# Mutating a helical minibinder against RuvC

A methionine on one of the target's helices, next to a leucine-rich binder helix and its neighbor, is the landmark of this site. The target is the Eubacteriales crossover junction endodeoxyribonuclease RuvC, an enzyme that cuts Holliday junctions, and the binder has 67 residues. All structures and changes in binding here are computed, and none is confirmed by measurement.

Target sequence: MRILGIDPGLATMGWGVVDVERGMPHYVACGTITTTPDTLFPQRLVSIRTDVENLLARYKPDHIVFEELFFARNVTTAFTVGAARGVAITVCAAYTNQLYEYTPMQIKQAVVGYGHAEKQQVQQMLRMILKLSDIIKPDDAADAVAAAVTHAHTGRASGQFLMK

Starting binder: EPESVEALRRRARELARAAEDSGNGMLVRYLEQLLEELDDPDADPERIDRNLREAEDIFREMAERRR

This is the structural model for those sequences.
């Protein structure tokens, strides 16, 4: 089974792909979708749509996982992240009904065994579990991979995390 | 000095019990995979020892920070 994880954002949207065999995740790829303020907001959203479509065509995931939207520092950031997330969800929902979401605490609990774990602990566990030589960079890609790994570990219990 | 396969199995089982007691299911699964690799006659015990040392170090650091 192949899982695509997404860490939403307007300027930077992280993505990660893992394969699951016998309950263990195997690294496939990760990266980011980037847009800049040099492009008008509607066209930044179109760019995100296009890039998400390309990820789906290339990797053909069976399940898609989003990190649940969390508090932003201000209202403007919350709206722009929400818009980018909404575009990505829309593209993914047209592709499959297997959309899931996990909170940051759920991801930390799954990856490290502790819901208040530090980001560095999550990153070190990801590197070891996925048999990588270095921690995943940038952080947005690491966060997306962590969401995908969480889904892989959740396995049969993942039905409760179906995006409502 | 390289560790024997039997010593590596003992260390991996001990860490897996500690990981299970602390609720770290993902680390348990990782260590179960290392144990399966040790049963392969073509196993690379030096690589498995390195992986196990790393897992031990990570687990110790995580346990210290949970306080």
């Amino acid at each position: 089974m192949r899982i695509l994880g997404i860490d939403p954002g307007l300027a930077t949207m992280g993505w990660g792909v893992v394969d699951v065999e016998r309950g263990m995740p195997h690294y496939v790829a990760c990266g980011t979708i980037t847009t800049t303020p040099d492009t008008l907001f509607p066209q930044r959203l179109v760019s995100i749509r296009t890039d998400v479509e390309n990820l789906l065509a290339r990797y053909k995931p069976d399940h898609i996982v989003f990190e649940e939207l969390f508090f932003a520092r201000n209202v403007t950031t919350a709206f722009t992240v929400g818009a980018a997330r909404g575009v990505a969800i829309t593209v993914c929902a047209a592709y499959t009904n297997q959309l899931y979401e996990y909170t940051p605490m759920q991801i930390k609990q799954a990856v490290v065994g502790y819901g208040h774990a530090e980001k560095q602990q999550v990153q070190q566990m990801l590197r070891m579990i996925l048999k990588l030589s270095d921690i995943i960079k940038p952080d947005d890609a690491a966060d997306a991979v962590a969401a995908a790994v969480t889904h892989a570990h959740t396995g049969r219990a993942s039905g409760q995390f179906l995006m409502k | 000095e390289p560790e024997s396969v039997e010593a590596l199995r003992r260390r991996a089982r001990e860490l897996a019990r500690a990981a299970e007691d602390s609720g770290n299911g993902m680390l348990v699964r990782y260590l179960e995979q290392l144990l399966e690799e040790l049963d392969d006659p073509d196993a690379d015990p030096e690589r498995i020892d390195r992986n196990l040392r790393e897992a031990e170090d990570i687990f110790r650091e995580m346990a210290e920070r949970r306080r």

That methionine is target Met128, met by binder Tyr30 from helix 2 and by Glu54, Ala55 and Ile58 from helix 3. Nearby, binder Met26 rests among target Val111, Ile129, Val149 and His153. Every mutation is in the binder, and each variant is built on the baseline, the best design so far.

## L27I, E36K, E61P

Owing to L27I, E36K and E61P, the complex is predicted to weaken greatly. No reliable pose emerges. In the baseline, Leu27 grazes target Met125 and Met128, Glu36 pairs with target Arg22, and Glu61 brushes target Gln121. Reversing a paired charge and putting proline inside helix 3 are both plausible causes.

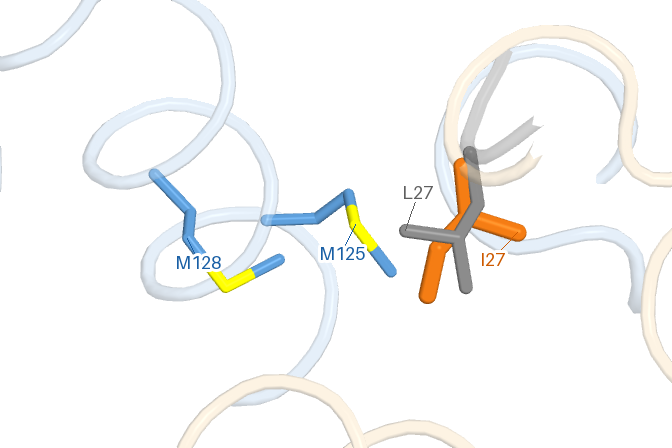
L27I beside target Met125 and Met128, with the old side chain gray, the new one orange and target residues blue. These views use one predicted model apiece and draw its polar contacts as dashes; the description keeps to bonds found in a majority of the models.

## G25H, M62Y, R66F

As a result of G25H, M62Y and R66F, predicted affinity falls. On helix 3, Tyr62 keeps methionine's contact with target Val112 but loses target Met125, as does binder Ile58. A rigid ring may fit poorly here. His25 still only skims target His153, and Phe66 lies against target Tyr114 as arginine did.

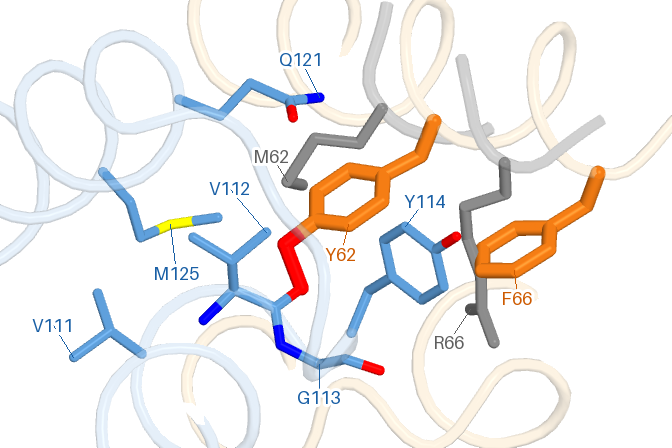
M62Y and R66F near target Val112, Tyr114 and Met125.

## L27V, M62T

Against the baseline, L27V with M62T likely loses on binding. Val27 barely reaches the target, and Thr62 trades target Val112 and Met125 for Tyr114. Binder Asn51 gains contacts with target Arg127 and Met128, but Ala55 and Ile58 leave Met128, suggesting looser central packing.

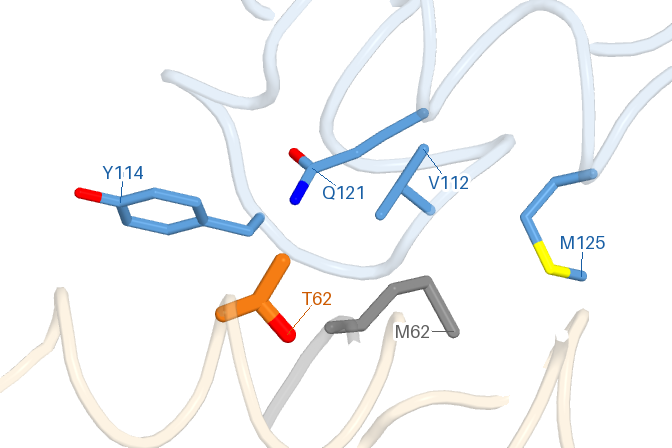
M62T among target Val112, Tyr114, Gln121 and Met125.

## R29L, R66M

Binding after R29L and R66M is predicted to be worse than the baseline's. Leu29, on helix 2, gives up a hydrogen bond to the backbone of target Arg22 and leans on target Met24. Met66 stays on target Tyr114. Binder Met26 also loses target Val111, and Ile58 loses target Met125, so the cost may lie away from the mutations.

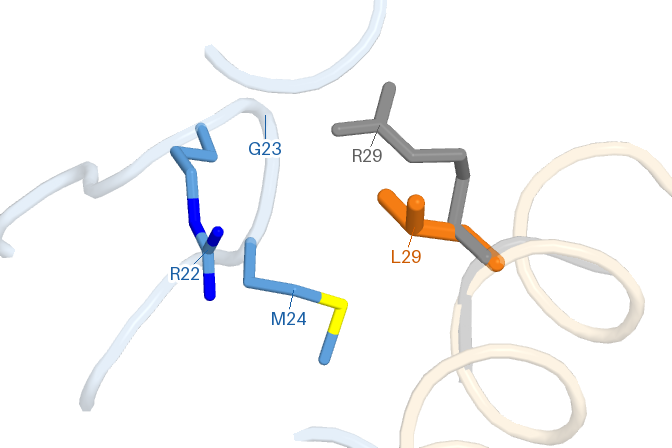
R29L beside target Arg22, Gly23 and Met24.

## E37V, E54D

Should E37V and E54D be adopted, the target is expected to be held more weakly. Val37 cannot form glutamate's salt bridge with target Lys131. Asp54 still pairs with target Arg127 but, one carbon shorter, no longer covers target Met128. Either loss could matter.

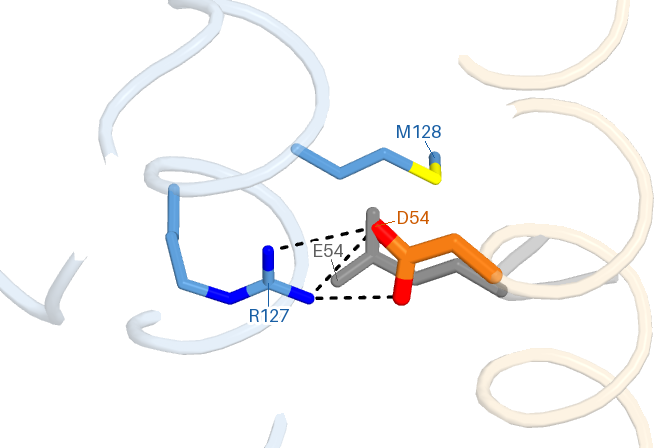
E54D beside target Arg127 and Met128.

## G23M, G25N, I58Y

Once G23M, G25N and I58Y are made, the modelled interaction is about as strong as the baseline's. Tyr58 keeps isoleucine's contacts with target Gln124, Met125 and Met128 and adds a hydrogen bond to the backbone of target Gln121. Binder Ala55 and Met62 each lose a methionine partner, perhaps cancelling the gain. Binder Met23 and Asn25 remain peripheral, and the starting design stays the baseline.

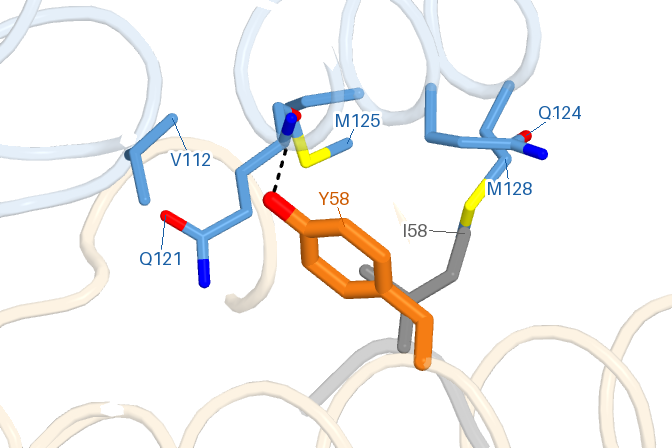
I58Y among target Gln121, Gln124, Met125 and Met128.

## G25A, E37Q, M62W

Owing to G25A, E37Q and M62W, the modelled complex weakens sharply. Neutral Gln37 loses the salt bridge to target Lys131, while Ala25 hardly touches target His153. Trp62 retains target Val112 and Met125 and adds Gln121. The contacts do not explain so large a drop, though the indole may be too bulky.

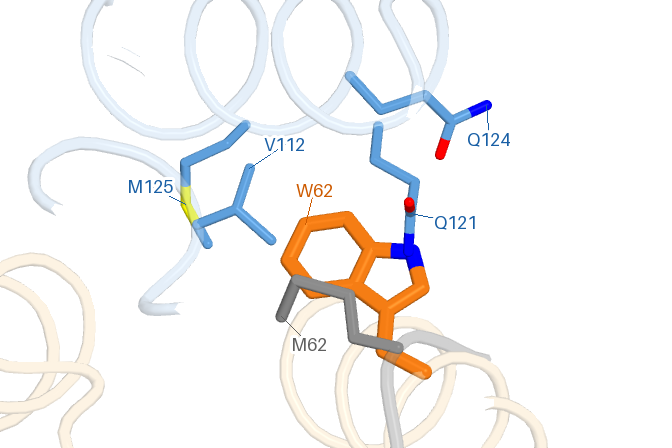
M62W among target Val112, Gln121 and Met125.

## G25S, M26V

As a result of G25S and M26V, predicted affinity rises. The binder shifts: Val26 leaves methionine's pocket for target Ala110, Val112 and Gly113, while Ser25 has no steady partner. Binder Leu27 now packs against target Met125 and Gln33 against target Met24. However, Glu54 loses its salt bridge and Arg50 nears the like-charged target Arg127. The gain may belong to the new pose as a whole. This variant becomes the baseline.

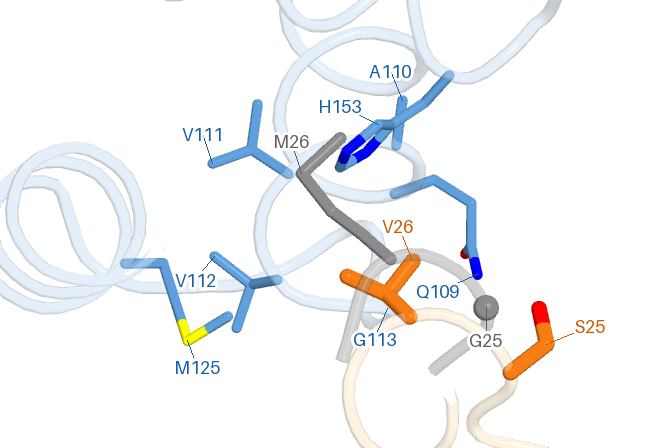
M26V and G25S near target Ala110, Val112, Gly113 and His153.

## E61S, M62V

Against the baseline, E61S with M62V likely wins on binding. Ser61 hydrogen-bonds to target Gln121, as glutamate does in the shifted pose, and Val62 takes over methionine's contact with target Tyr114. The partners are unchanged, but shorter side chains may pay less to hold still. Both mutations are carried forward.

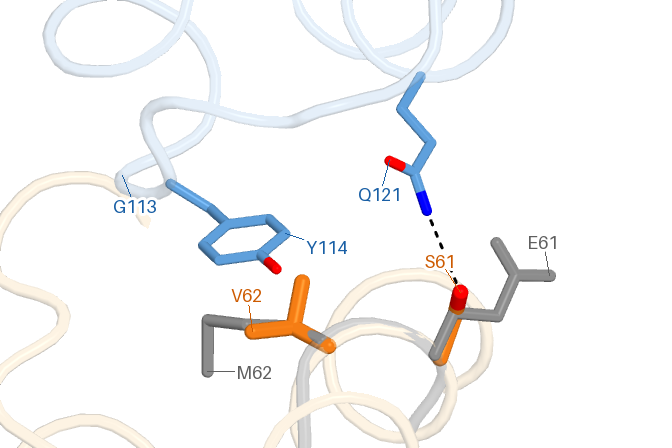
M62V and E61S beside target Tyr114 and Gln121.

## Y30D, E54Q

Binding after Y30D and E54Q is predicted to be far worse than the baseline's. The binder finds no convincing placement. Baseline Tyr30 covers target Met128 and Ile129, and Glu54 lies along target Gln124 and Met128. Glutamine preserves length, so replacing a ring with a charge on this hydrophobic surface is the likelier culprit.

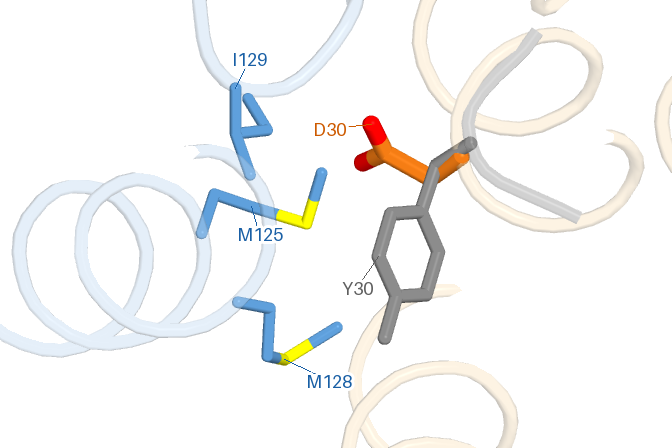
Y30D overlaid on the baseline pose, near target Met125, Met128 and Ile129.

## Q33F, N51E

Should Q33F and N51E be adopted, the target is expected to be held much more weakly. Phe33 adds target Arg22 to its contact with target Met24. Glu51 abandons asparagine's contacts with target Arg127 and Met128 to pair with Lys131. The binder moves, taking Val26 off target Val112 and Gly113, so the new contacts may come at the expense of the overall fit.

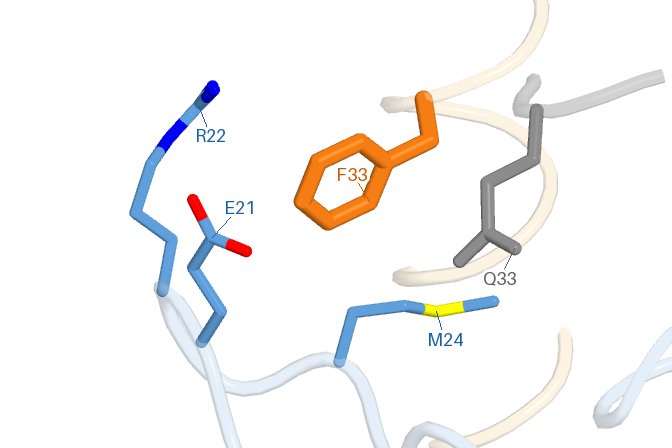
Q33F beside target Glu21, Arg22 and Met24.

## V26N, R29E, I58T

Once V26N, R29E and I58T are made, the predicted interaction is severely undermined. No pose can be trusted. In the baseline, Val26 lies along target Ala110 through Gly113, Ile58 meets target Met125, and Arg29 is marginal. Making both hydrophobic contacts polar plausibly removes much of the reward for burying this surface.

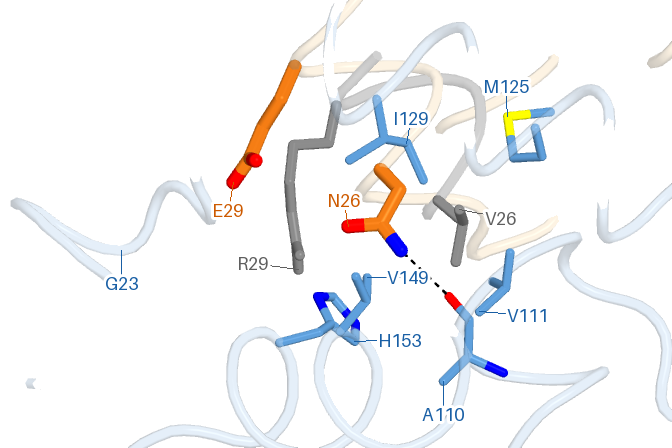
V26N and R29E near target Gly23, Ala110, Val111 and His153.

## R50H, A55I

Owing to R50H and A55I, the complex is predicted to weaken greatly. His50 eases the like-charge approach to target Arg127 but loses a hydrogen bond to the backbone of target Ser133. Ile55 presses on target Met128, which alanine only grazed. Binder Val26 slips off target Val112 and Gly113, so the added bulk on helix 3 may displace helix 2.

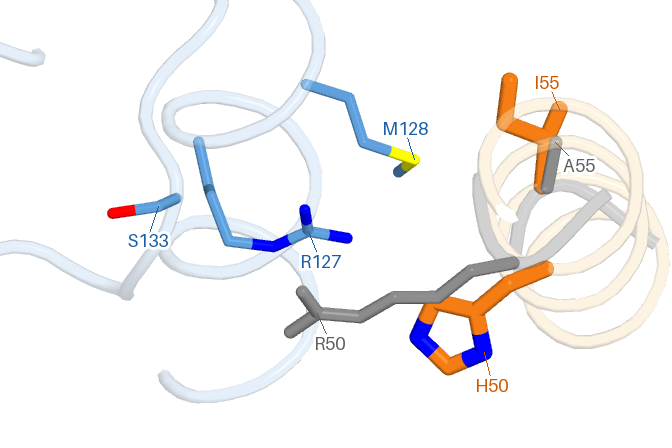
R50H and A55I beside target Arg127, Met128 and Ser133.

## V26T, R29S

As a result of V26T and R29S, predicted affinity drops. Thr26 hydrogen-bonds to the backbone of target Ala110 and keeps Val111 and Val112, but loses Gly113. Ser29 gives up arginine's faint contacts. Threonine is shaped like valine, so the cost of burying its hydroxyl may contribute.

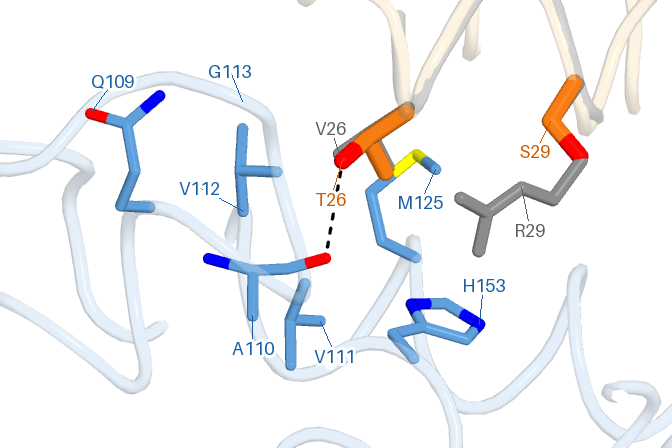
V26T and R29S near target Ala110, Val111, Val112 and His153.

## R29E, Y30F, E54N

Against the baseline, the set R29E, Y30F and E54N likely loses on binding. Glu29 has no steady partner, and Phe30 keeps target Met128 but not Ile129. Asn54 stays on Met128 and hydrogen-bonds to target Gln124. Reduced cover of Ile129 is one possible cause.

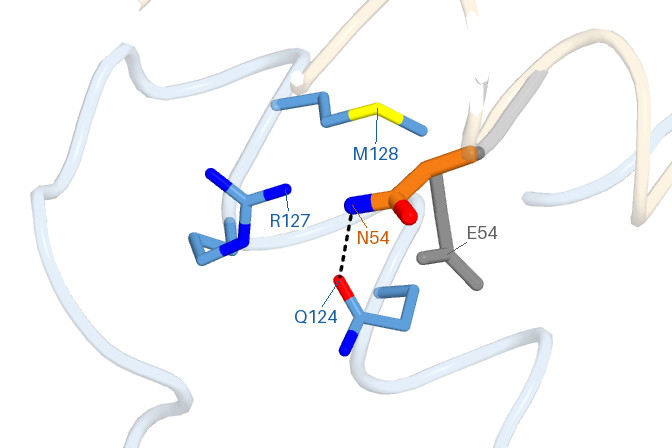
E54N beside target Gln124, Arg127 and Met128.

## V26M, I58K, V62P

Binding after V26M, I58K and V62P is predicted to be far worse than the baseline's. The pose shifts and Met26 re-enters the pocket of target Val111, Ile129, Val149 and His153. Lys58, however, leaves target Met125 and brings its charge near target Arg127, while Pro62 loses target Tyr114 and probably distorts helix 3. These costs could mask any benefit from methionine.

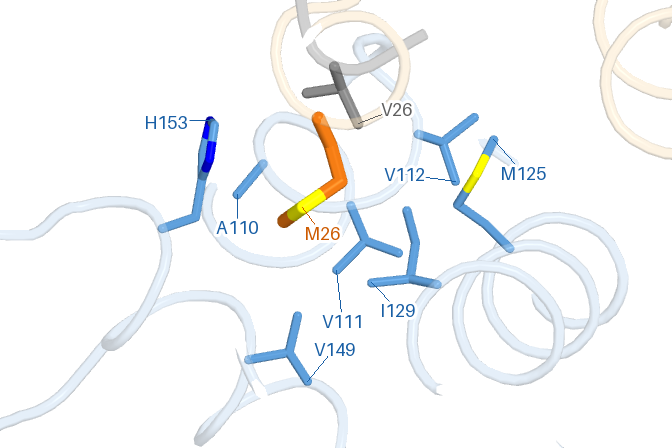
V26M among target Val111, Ile129, Val149 and His153.

## E20A, E54D

Should E20A and E54D be adopted, the target is expected to be held about equally tightly. Position 20, on helix 1, has no steady target contact before or after. Asp54 exchanges packing on target Gln124 and Met128 for a salt bridge with target Arg127, apparently an even trade. The baseline stands.

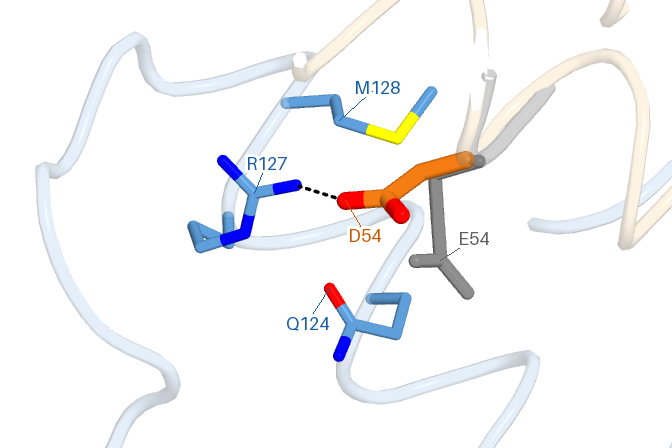
E54D near target Gln124, Arg127 and Met128.

## V26M, L52V, R65S

Once V26M, L52V and R65S are made, the predicted interaction is strengthened. Met26 fills the pocket of target Val111, Met125, Ile129, Val149 and His153, and both its backbone and binder Ser25 hydrogen-bond to His153. Ser65 keeps target Tyr114 and swaps arginine's bonds to target His116 and Glu118 for one to Gln121. Val52 makes no steady contact, and binder Arg50 withdraws from target Arg127.

The filled pocket may pay off now that Ile58 and Val62 are intact, though no mutation is isolated. All three are carried forward.

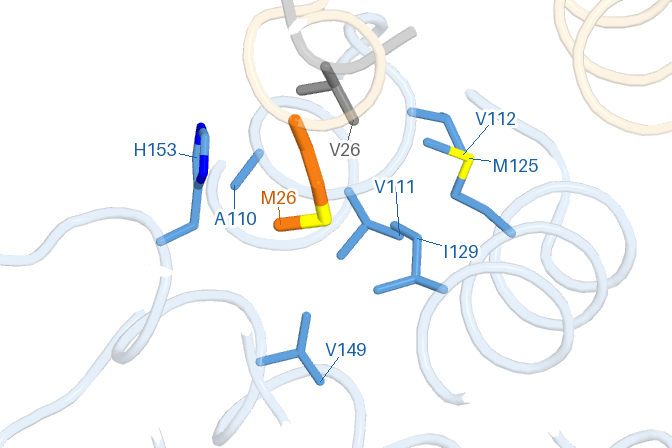
V26M among target Val111, Met125, Ile129, Val149 and His153.

## L27V, E54D

Owing to L27V and E54D, the modelled complex weakens sharply. Val27 still meets target Met125, but binder Asn24 stops packing on target Val112. Asp54 loses target Met128 and gains nothing, since this baseline's glutamate already pairs with target Arg127. That may be why the earlier even trade is not repeated. Valine's poor helix propensity could add to the cost.

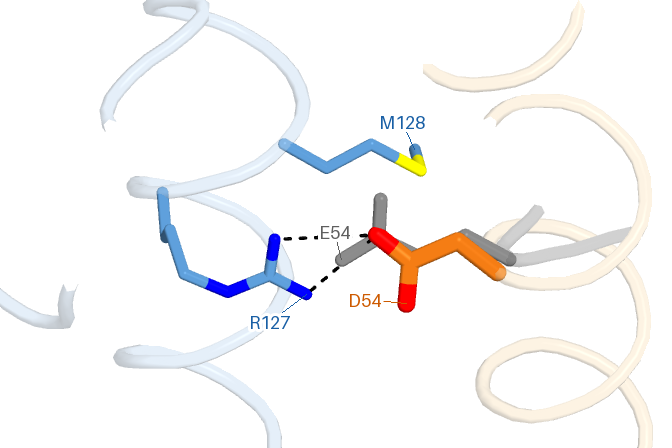
E54D next to target Arg127 and Met128.

## What the target wants

The best design is the one produced by V26M, L52V and R65S. It differs from the start by G25S, L52V, E61S, M62V and R65S, has a confidently modelled interface, and is predicted to bind far better.

Final binder: EPESVEALRRRARELARAAEDSGNSMLVRYLEQLLEELDDPDADPERIDRNVREAEDIFRSVAESRR

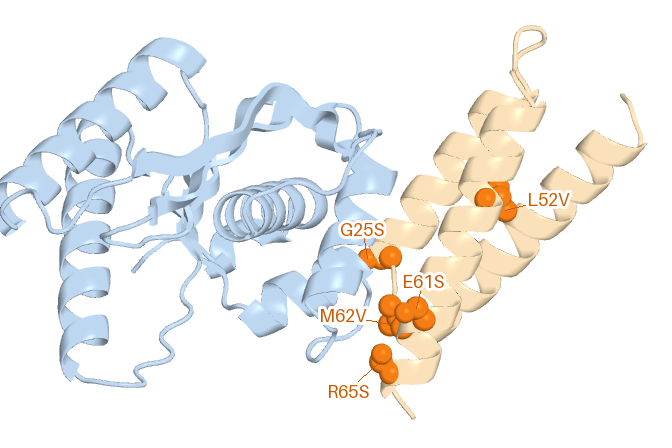
The final complex, with the target pale blue, the binder pale orange and side chains that differ from the start as orange spheres.

The predictions favor a hydrophobic center over target Met125, Met128 and Ile129, built from binder Leu27, Tyr30, a small Ala55 and Ile58, where tyrosine also appears tolerable. Position 26 needs a nonpolar side chain: methionine fills the pocket beside target Val149 and His153, while valine suits a shifted pose.

At the rim, they favor Glu37 facing target Lys131 and Glu54, which is long enough to pair with target Arg127 while covering Met128. Binder Asn24 hydrogen-bonds to the backbone of target Val112, and Ser25 to target His153. Toward the end of helix 3, compact Ser61, Val62 and Ser65 suit target Tyr114 and Gln121.

They disfavor charged or small polar residues at binder positions 26, 30 and 58, branching close to the backbone at 27, added bulk at 55, aromatic rings at 62 and proline in helix 3. Because the mutations come in groups, each preference is an inference, and a new contact alone is no assurance of tighter predicted binding.